Our target was the plasmid maintenance system killer protein from Duganella.

Its sequence, possibly one domain of the protein: MSFQAKEIRHKGLQRFWNSAGKDTSGISASKAKVTRAILVHLHTARSLDDLRGGLGVSKNFKQLSGHACRYSIEVNANWRITFDCADPHSGELTNIDLEDLHRRGGAKRH

The starting antibody Fv, numbered sequentially along each chain: VH: DVQLKQSGPGLVQPSQSLSITCTVSGFSSTSYGVHWVRQSPGKGLEWLGVIRDDGSTNYNAAFISRLTISKDNSKSQVFFKMNSLQANDTGIYYCGRQFALDFIDYWGQGTSVTVSS VL: DIQMTQTTSSLSASLGDRVTISCRASQDILGVLNWYQQKPDGTVKLLIYYAKLLASGVPSRFSGSGSGTDYSLTISNLEQEDIATYFCQQDFSDSSTFGGGTKLEIK

Co-folded model of the target and the binder:
């Protein structure tokens, strides 16, 4: 698995990745080590199964409901990293984003 | 070529201070942090602290009351000072370049420190 | 603090052997695990970072694996220059900690 930095849609997360973790201005500085660890796993895992094994259960790696190829990994109680993966056994990850878990992704109606 | 060269005394009397200078070359101390680690017979390797590229520091809580890390970027030097040394502070003290957030990629040669009465 | 444990303190092997050195963390460290080589003269270098990424200039006979709490360093085709003590280190928490080391000797 791999990704190009341009596939990181969140600009603060992209700066964080491009600076090798030095520029935390657009992310939570207190979660910088967890955030970088997740990105390195996304960049180096051999498959989605390998990614799941490397992250452990505490990061709640899952496929998003209603999406064929989109997944999420929790950074903390408030934030998650999301990405597209069309080929779970290899291939390039795309549309990497940092999302607020409390944000309505198309309206929470309940 | 990346190098970290250490200087300082090898023998220190009890209750005295230890000072080590880590002189860096092949990289800028304004672009990389520098960690300090020691190795002792009783406790193995212990992380002591870091001075970051911006001059901010973080210390191991067990050492914070007696440890100061500082630097002079114009001389490419990082300074380690630890007060009130005792026999269990005997060991080898290393400086190392922080690569990104997470690890030390280049190490100094080490400074052997003996605290004897 | 996160405790790092290398249960094997000393290991003897023959030239050309494949050896594996184990390291366990007291809690999940998300693969933020480094391996260092300390030569008998005290010089230290980075071998592996993020559990499995090979550092620049390190021979490909070194490899790292593991996740969660259990990690290992593998040396294939053991060579004379591989006589050293090998340390794991977690840098996941704000206060980094090291394993106790595994001394590798050639018999």
């Amino acid at each position: 698995m791999s990704f190009q930095a341009k596939e990181i849609r969140h600009k603060g997360l992209q700066r964080f990745w491009n600076s090798a973790g030095k520029d935390t201005s657009g992310i939570s500085a207190s979660k910088a080590k967890v955030t970088r660890a997740i990105l390195v796993h996304l960049h180096t895992a051999r498959s989605l199964d390998d990614l799941r094994g490397g992250l452990g259960v505490s990061k709640n790696f899952k496929q998003l409901s209603g999406h064929a190829c989109r997944y999420s990994i929790e950074v903390n109680a408030n934030w998650r990293i999301t990405f597209d993966c069309a080929d779970p056994h290899s291939g390039e990850l795309t549309n990497i984003d940092l999302e607020d878990l409390h944000r309505r992704g198309g309206a929470k109606r309940h | 070529d990346v190098q970290l060269k250490q200087s300082g005394p090898g023998l220190v009397q009890p209750s005295q201070s230890l000072s080590i200078t880590c002189t860096v070359s092949g990289f800028s101390s304004t672009s990389y942090g520098v960690h300090w680690v020691r190795q002792s017979p009783g406790k193995g390797l212990e992380w002591l602290g870091v001075i970051r590229d911006d001059g901010s520091t973080n210390y191991n809580a067990a050492f914070i009351s007696r440890l100061t890390i500082s630097k002079d970027n114009s001389k490419s030097q990082v300074f380690f000072k630890m007060n009130s040394l005792q026999a269990n502070d005997t060991g080898i003290y290393y400086c190392g370049r922080q690569f990104a957030l997470d690890f030390i990629d280049y190490w100094g040669q080490g400074t052997s420190v003996t605290v004897s009465s | 603090d996160i405790q790092m444990t290398q249960t094997t303190s000393s290991l003897s092997a023959s030239l050309g052997d494949r050896v594996t050195i184990s390291c366990r963390a007291s809690q999940d460290i998300l693969g933020v695990l480094n391996w260092y080589q300390q030569k008998p003269d005290g010089t230290v270098k980075l071998l592996i970072y993020y559990a499995k990424l090979l550092a620049s200039g390190v021979p490909s006979r070194f490899s790292g694996s593991g996740s969660g709490t259990d990690y290992s360093l593998t040396i294939s085709n053991l060579e004379q220059e591989d006589i050293a003590t090998y340390f794991c280190q977690q840098d996941f928490s704000d206060s980094s900690t090291f394993g106790g080391g595994t001394k590798l000797e050639i018999k």

Every structure and effect you will meet here came from a prediction, not a measurement.

We began with heavy-chain R52F/L101D. R52, in CDR-H2, had no lasting hold on the target, while L101, in CDR-H3, lay against target G21, K33 and R36. With the pair introduced, predicted affinity fell. F52 stayed clear of the target, and D101 formed a salt bridge with target R36 but let go of the other two residues. Perhaps the charge pair could not repay the lost packing, though either substitution could have been responsible.

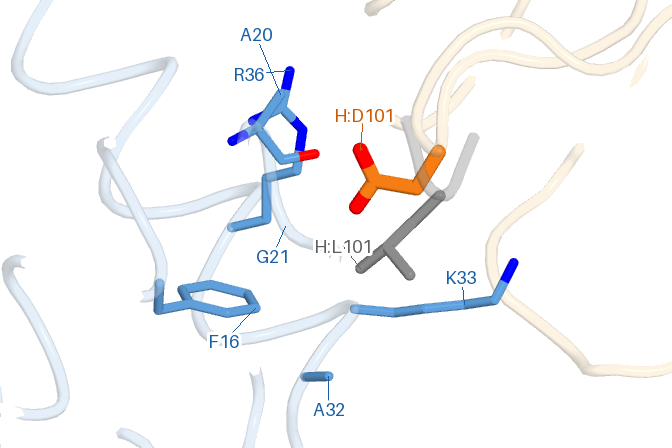
Heavy-chain L101D near target G21, K33 and R36, with the old side chain gray, the new one orange and the target's residues blue. Dashes in these pictures mark polar contacts in a single prediction; only those that persist from model to model count as bonds in the text.

Next came light-chain S93G, in CDR-L3, where the serine only grazed target K33. This variant was predicted to come out about level with the parent sequence and was not kept. The glycine backbone hydrogen-bonded to target K33, but light-chain Y50 lost its hydrogen bond to target R36, and light-chain L53 left target T44. Gain and losses may have cancelled.

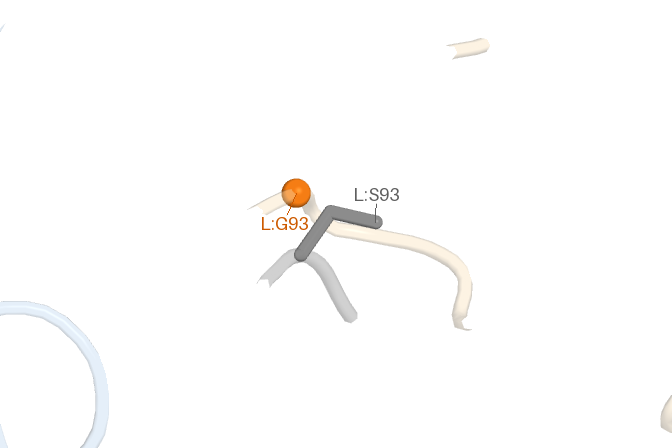
Light-chain S93G, with the old binder laid onto the new pose.

We then paired heavy-chain Y32L with light-chain Y50R. The first tyrosine, in CDR-H1, brushed target K22; the second, in CDR-L2, hydrogen-bonded to target R36 and rested on R36 and V40. This binder was predicted to grip far worse, and it had no reliable placement. An arginine beside target R36 could suffer repulsion, but we could not separate the two substitutions.

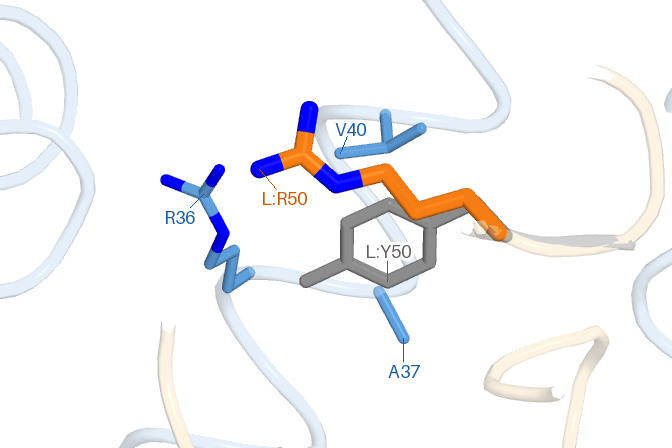
Light-chain Y50R laid onto the earlier pose, near target R36, A37 and V40.

Heavy-chain D102W replaced a CDR-H3 aspartate that scarcely reached target K33. The predicted verdict was strongly destabilizing, with no trustworthy structure to inspect. Plausibly, a bulky, uncharged ring was a poor replacement for a small acid near target K33 and R36.

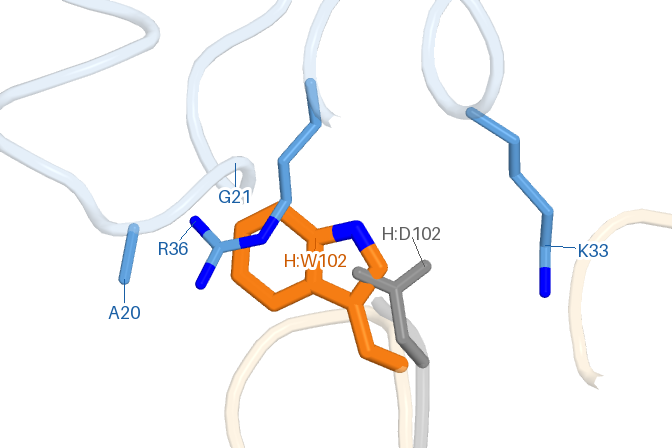
Heavy-chain D102W laid onto the earlier pose, near target K33 and R36.

Light-chain K52R altered a CDR-L2 lysine that formed a salt bridge with target D50. With arginine in place, predicted binding rose, and this became the parent sequence. The bridge survived and a hydrogen bond to the target T44 backbone appeared, despite the like charge of target R46 nearby. Arginine's broad guanidinium group can serve several partners at once, which may explain the gain. Elsewhere, light-chain D28 hydrogen-bonded to target S58, and light-chain L30 and Y50 met target A37, although Y50 lost its hydrogen bond to target R36.

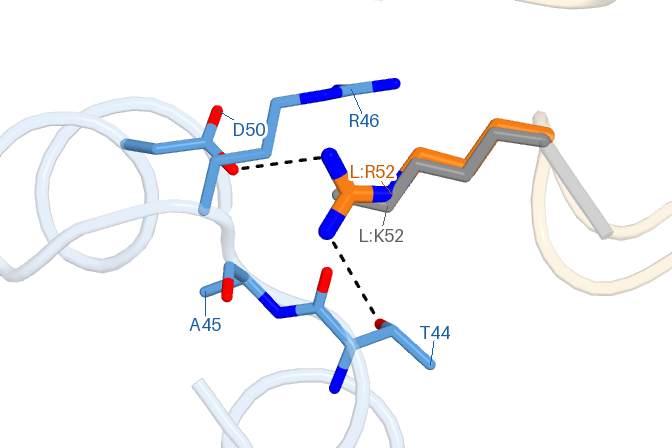
Light-chain K52R with target T44, A45, R46 and D50.

Now consider heavy-chain D102E with light-chain R52K. D102 by then had a salt bridge to target R36, and R52 held target D50 and the T44 backbone. In the prediction, this variant behaved as a badly compromised binder. The lysine kept only its bridge, and the glutamate hardly reached target R36. Undoing the arginine presumably cost something, and the longer acid may have fitted poorly despite its identical charge.

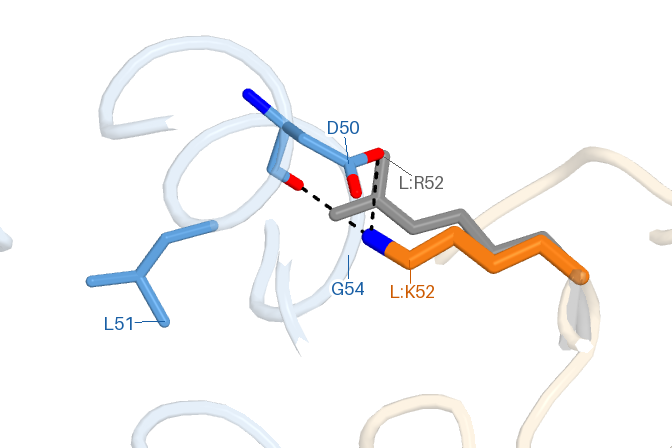
Light-chain R52K near target D50, L51 and G54, with the old binder laid onto the new pose.

Another variant combined heavy-chain A100V with light-chain V32W. The alanine, in CDR-H3, sat against target A20, and the valine, in CDR-L1, lightly touched target A37. With both introduced, predicted affinity fell sharply, and the complex could not be placed with confidence. Tryptophan may have been too large against the target helix, but this pair alone could not tell us.

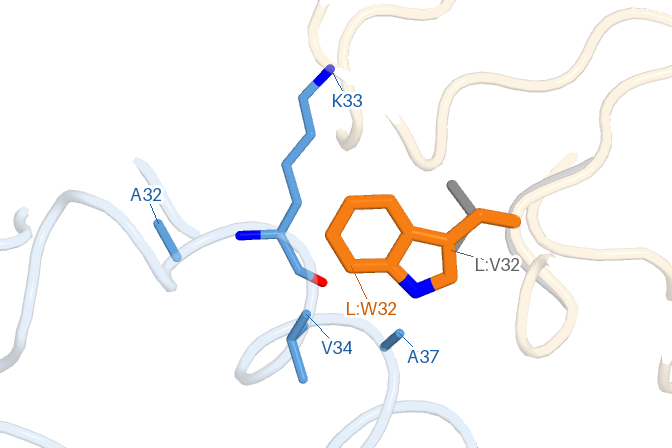
Light-chain V32W laid onto the earlier pose, near target K33, V34 and A37.

Light-chain G31H/R52D changed a CDR-L1 glycine with no stable contact, along with the arginine bridging to target D50. It was expected to land far behind the parent sequence, and no dependable pose emerged. Two aspartates facing each other would likely repel, and the histidine may have added crowding.

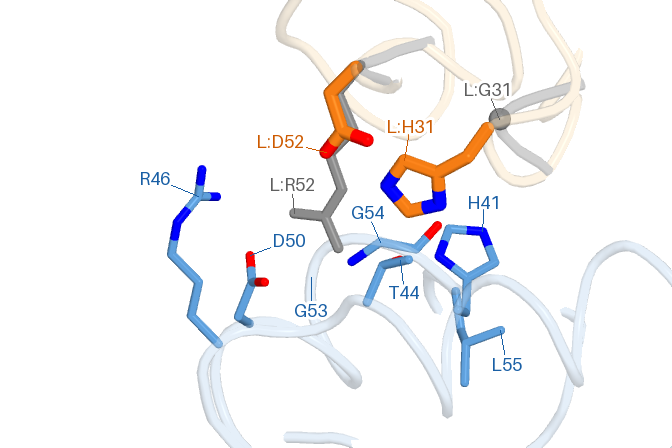
Light-chain G31H/R52D laid onto the earlier pose, near target H41, D50 and G54.

Heavy-chain G33N/V34A involved two CDR-H1 residues, neither in sustained contact with the target. This binder was predicted to grip better, and we carried both substitutions forward. The new residues made no lasting contact either. The differences lay in the light chain: L53 met target R46, F92 met target A37, and D94 formed a salt bridge with target K33, while Y50 left target A37 and D91 lost its backbone hydrogen bond to target K33. An indirect effect on loop shape was possible, but the contacts did not establish a cause.

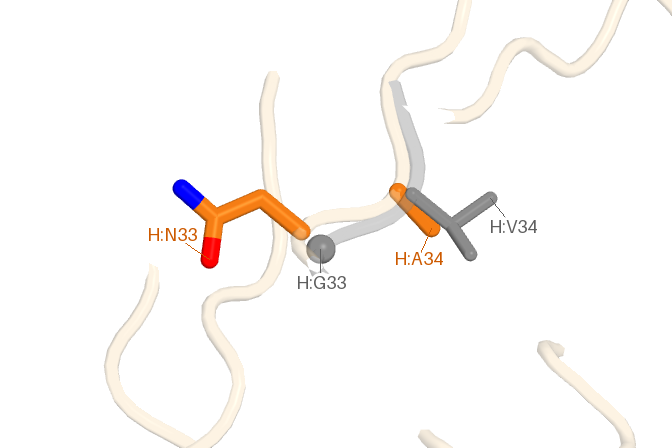
Heavy-chain G33N/V34A, with the old binder laid onto the new pose.

Light-chain D28R reversed the charge of the CDR-L1 residue that hydrogen-bonded to target S58. Its predicted effect was severely destabilizing. The arginine merely skimmed target G56 and V57, and the binder shifted. Among other changes, heavy-chain D54 lost a salt bridge to target K22, and light-chain L53 left target R46. A short hydrogen-bond acceptor probably suited this loop, which also carries target K59, better than a long cation.

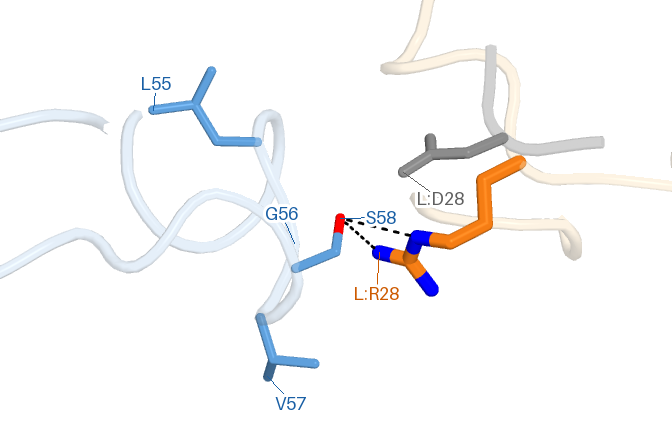
Light-chain D28R beside target L55, G56, V57 and S58.

We returned to the CDR-L1 glycine, now just brushing target H41 and G54, with light-chain G31V. With valine in place, predicted binding dropped steeply. The valine only grazed target G54 and L55, and the pose moved. Some contacts formed, but light-chain L30 lost its backbone hydrogen bond to target H41, and heavy-chain D54 lost its bridge to target K22. The loop may need glycine's small size or backbone freedom, which would fit the earlier histidine variant too.

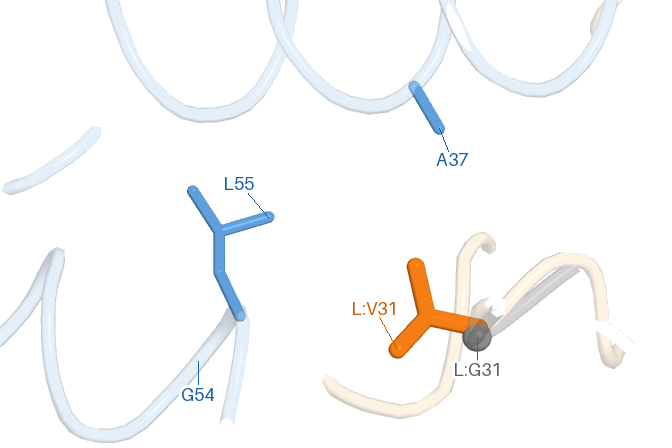
Light-chain G31V near target A37, G54 and L55, with the old binder laid onto the new pose.

Light-chain L30R/F92Y changed two hydrophobic residues. L30 lay against target V34, A37 and K59, with its backbone bonded to H41, and F92 covered target K33, V34 and A37. The variant was modelled as a much weaker binder, with no credible pose. Adding a charge and a hydroxyl over this largely nonpolar patch was probably costly, though their shares were unknown.

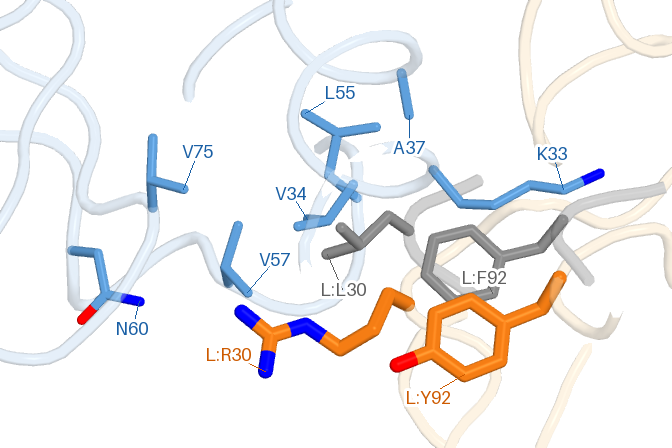
Light-chain L30R/F92Y near target K33, V34, A37 and L55.

Then came light-chain R52E, at the arginine that lay on target D50 and paired with its charge, close to target R46. With glutamate introduced, predicted affinity fell a long way, and the pose became uncertain. This single substitution suggested that repulsion from target D50 outweighed any attraction to R46.

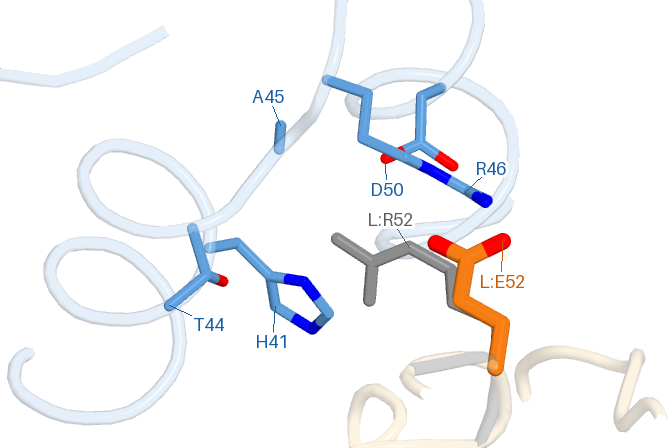
Light-chain R52E laid onto the earlier pose, near target R46 and D50.

And if that side chain, with its bridge to target D50, was simply removed? Light-chain R52G was predicted to finish behind the parent sequence, though by less than the glutamate. Glycine made only glancing contact with target R46, and light-chain Y50 picked up target H41. Losing the bridge apparently cost less than facing target D50 with a like charge.

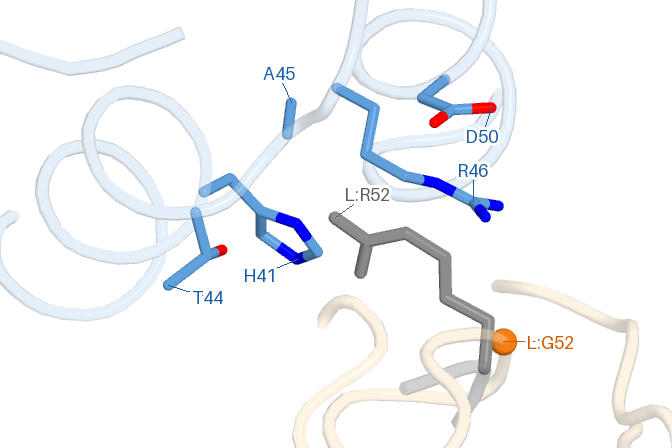
Light-chain R52G with target H41, T44, R46 and D50.

Light-chain Y50Q/R52Q replaced both the ring resting on target V40 and the arginine paired with target D50. This binder was predicted to hold on far less well, and its placement was unreliable. Glutamine offers neither an aromatic face nor a charge, so two losses may have added up.

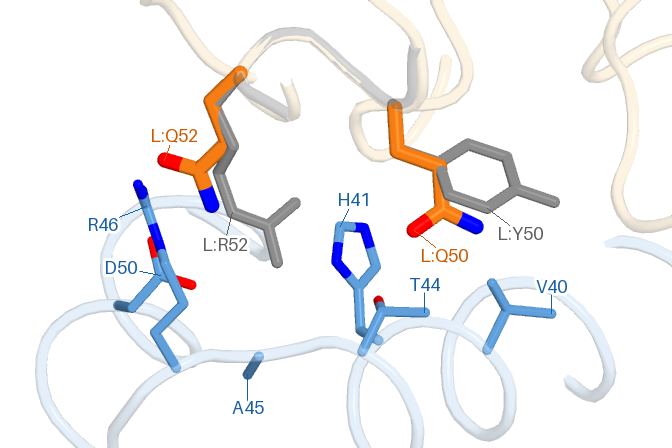
Light-chain Y50Q/R52Q laid onto the earlier pose, near target V40, T44 and D50.

Heavy-chain A100V then appeared alone, at an alanine that by now only brushed target R36. The prediction was stabilizing for binding, and this became the parent sequence. The valine's backbone hydrogen-bonded to target R36, and light-chain Y50 gained contact with target T44. Since the new bond came from the backbone, the branched side chain may have helped by shaping CDR-H3. That cast suspicion on light-chain V32W in the earlier pair, although the parent sequence had changed in between.

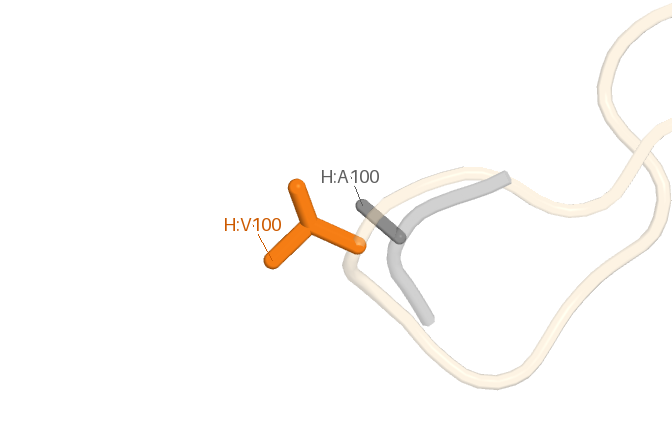
Heavy-chain A100V in close-up.

Light-chain Y50V shrank the tyrosine lying across target V40 and T44. With valine in place, predicted binding fell. The valine touched target H41 and T44 but not V40. Neighbors gained contacts with target R36 and T44, yet two salt bridges disappeared: heavy-chain D53 to target K22, and light-chain D94 to target K33. The ring's reach may have helped seat the whole binder.

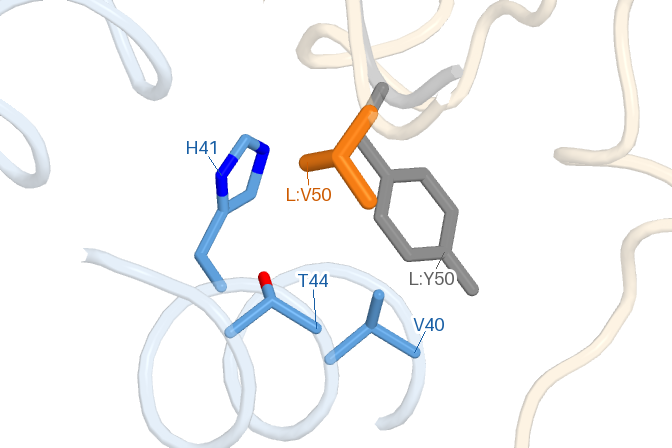
Light-chain Y50V with target V40, H41 and T44.

The best design therefore carried heavy-chain G33N/V34A/A100V and light-chain K52R. It was predicted to bind far better than the starting Fv, with a confidently modelled interface.

Its sequence: VH: DVQLKQSGPGLVQPSQSLSITCTVSGFSSTSYNAHWVRQSPGKGLEWLGVIRDDGSTNYNAAFISRLTISKDNSKSQVFFKMNSLQANDTGIYYCGRQFVLDFIDYWGQGTSVTVSS VL: DIQMTQTTSSLSASLGDRVTISCRASQDILGVLNWYQQKPDGTVKLLIYYARLLASGVPSRFSGSGSGTDYSLTISNLEQEDIATYFCQQDFSDSSTFGGGTKLEIK

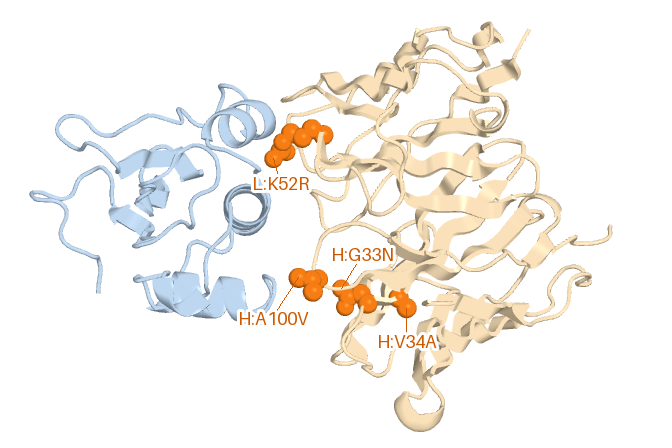
The whole final complex, with the target pale blue, the binder pale orange and the side chains that differ from the start as orange spheres.

So what did this target want? The predictions favored hydrophobic cover for its helix: light-chain L30, V32 and F92 around target V34 and A37, the light-chain Y50 ring over target V40 and T44, and light-chain L53 and heavy-chain L101 at target T44. Around that, they favored matched charges. Light-chain R52 faced target D50, while aspartates met the target's basic residues: heavy-chain D53 and D54 at K22, heavy-chain D102 at R36, and light-chain D94 at K33. Several of these roles rested on the modelled structure or on paired substitutions alone.

The predictions also favored aspartate at light-chain 28 for target S58, glycine at light-chain 31, and valine at heavy-chain 100, with heavy-chain N33 and A34 kept as a pair. They argued against an acid or a missing side chain at light-chain 52, arginine at light-chain 28, added bulk at light-chain 31 or heavy-chain 102, and giving up the ring at light-chain 50.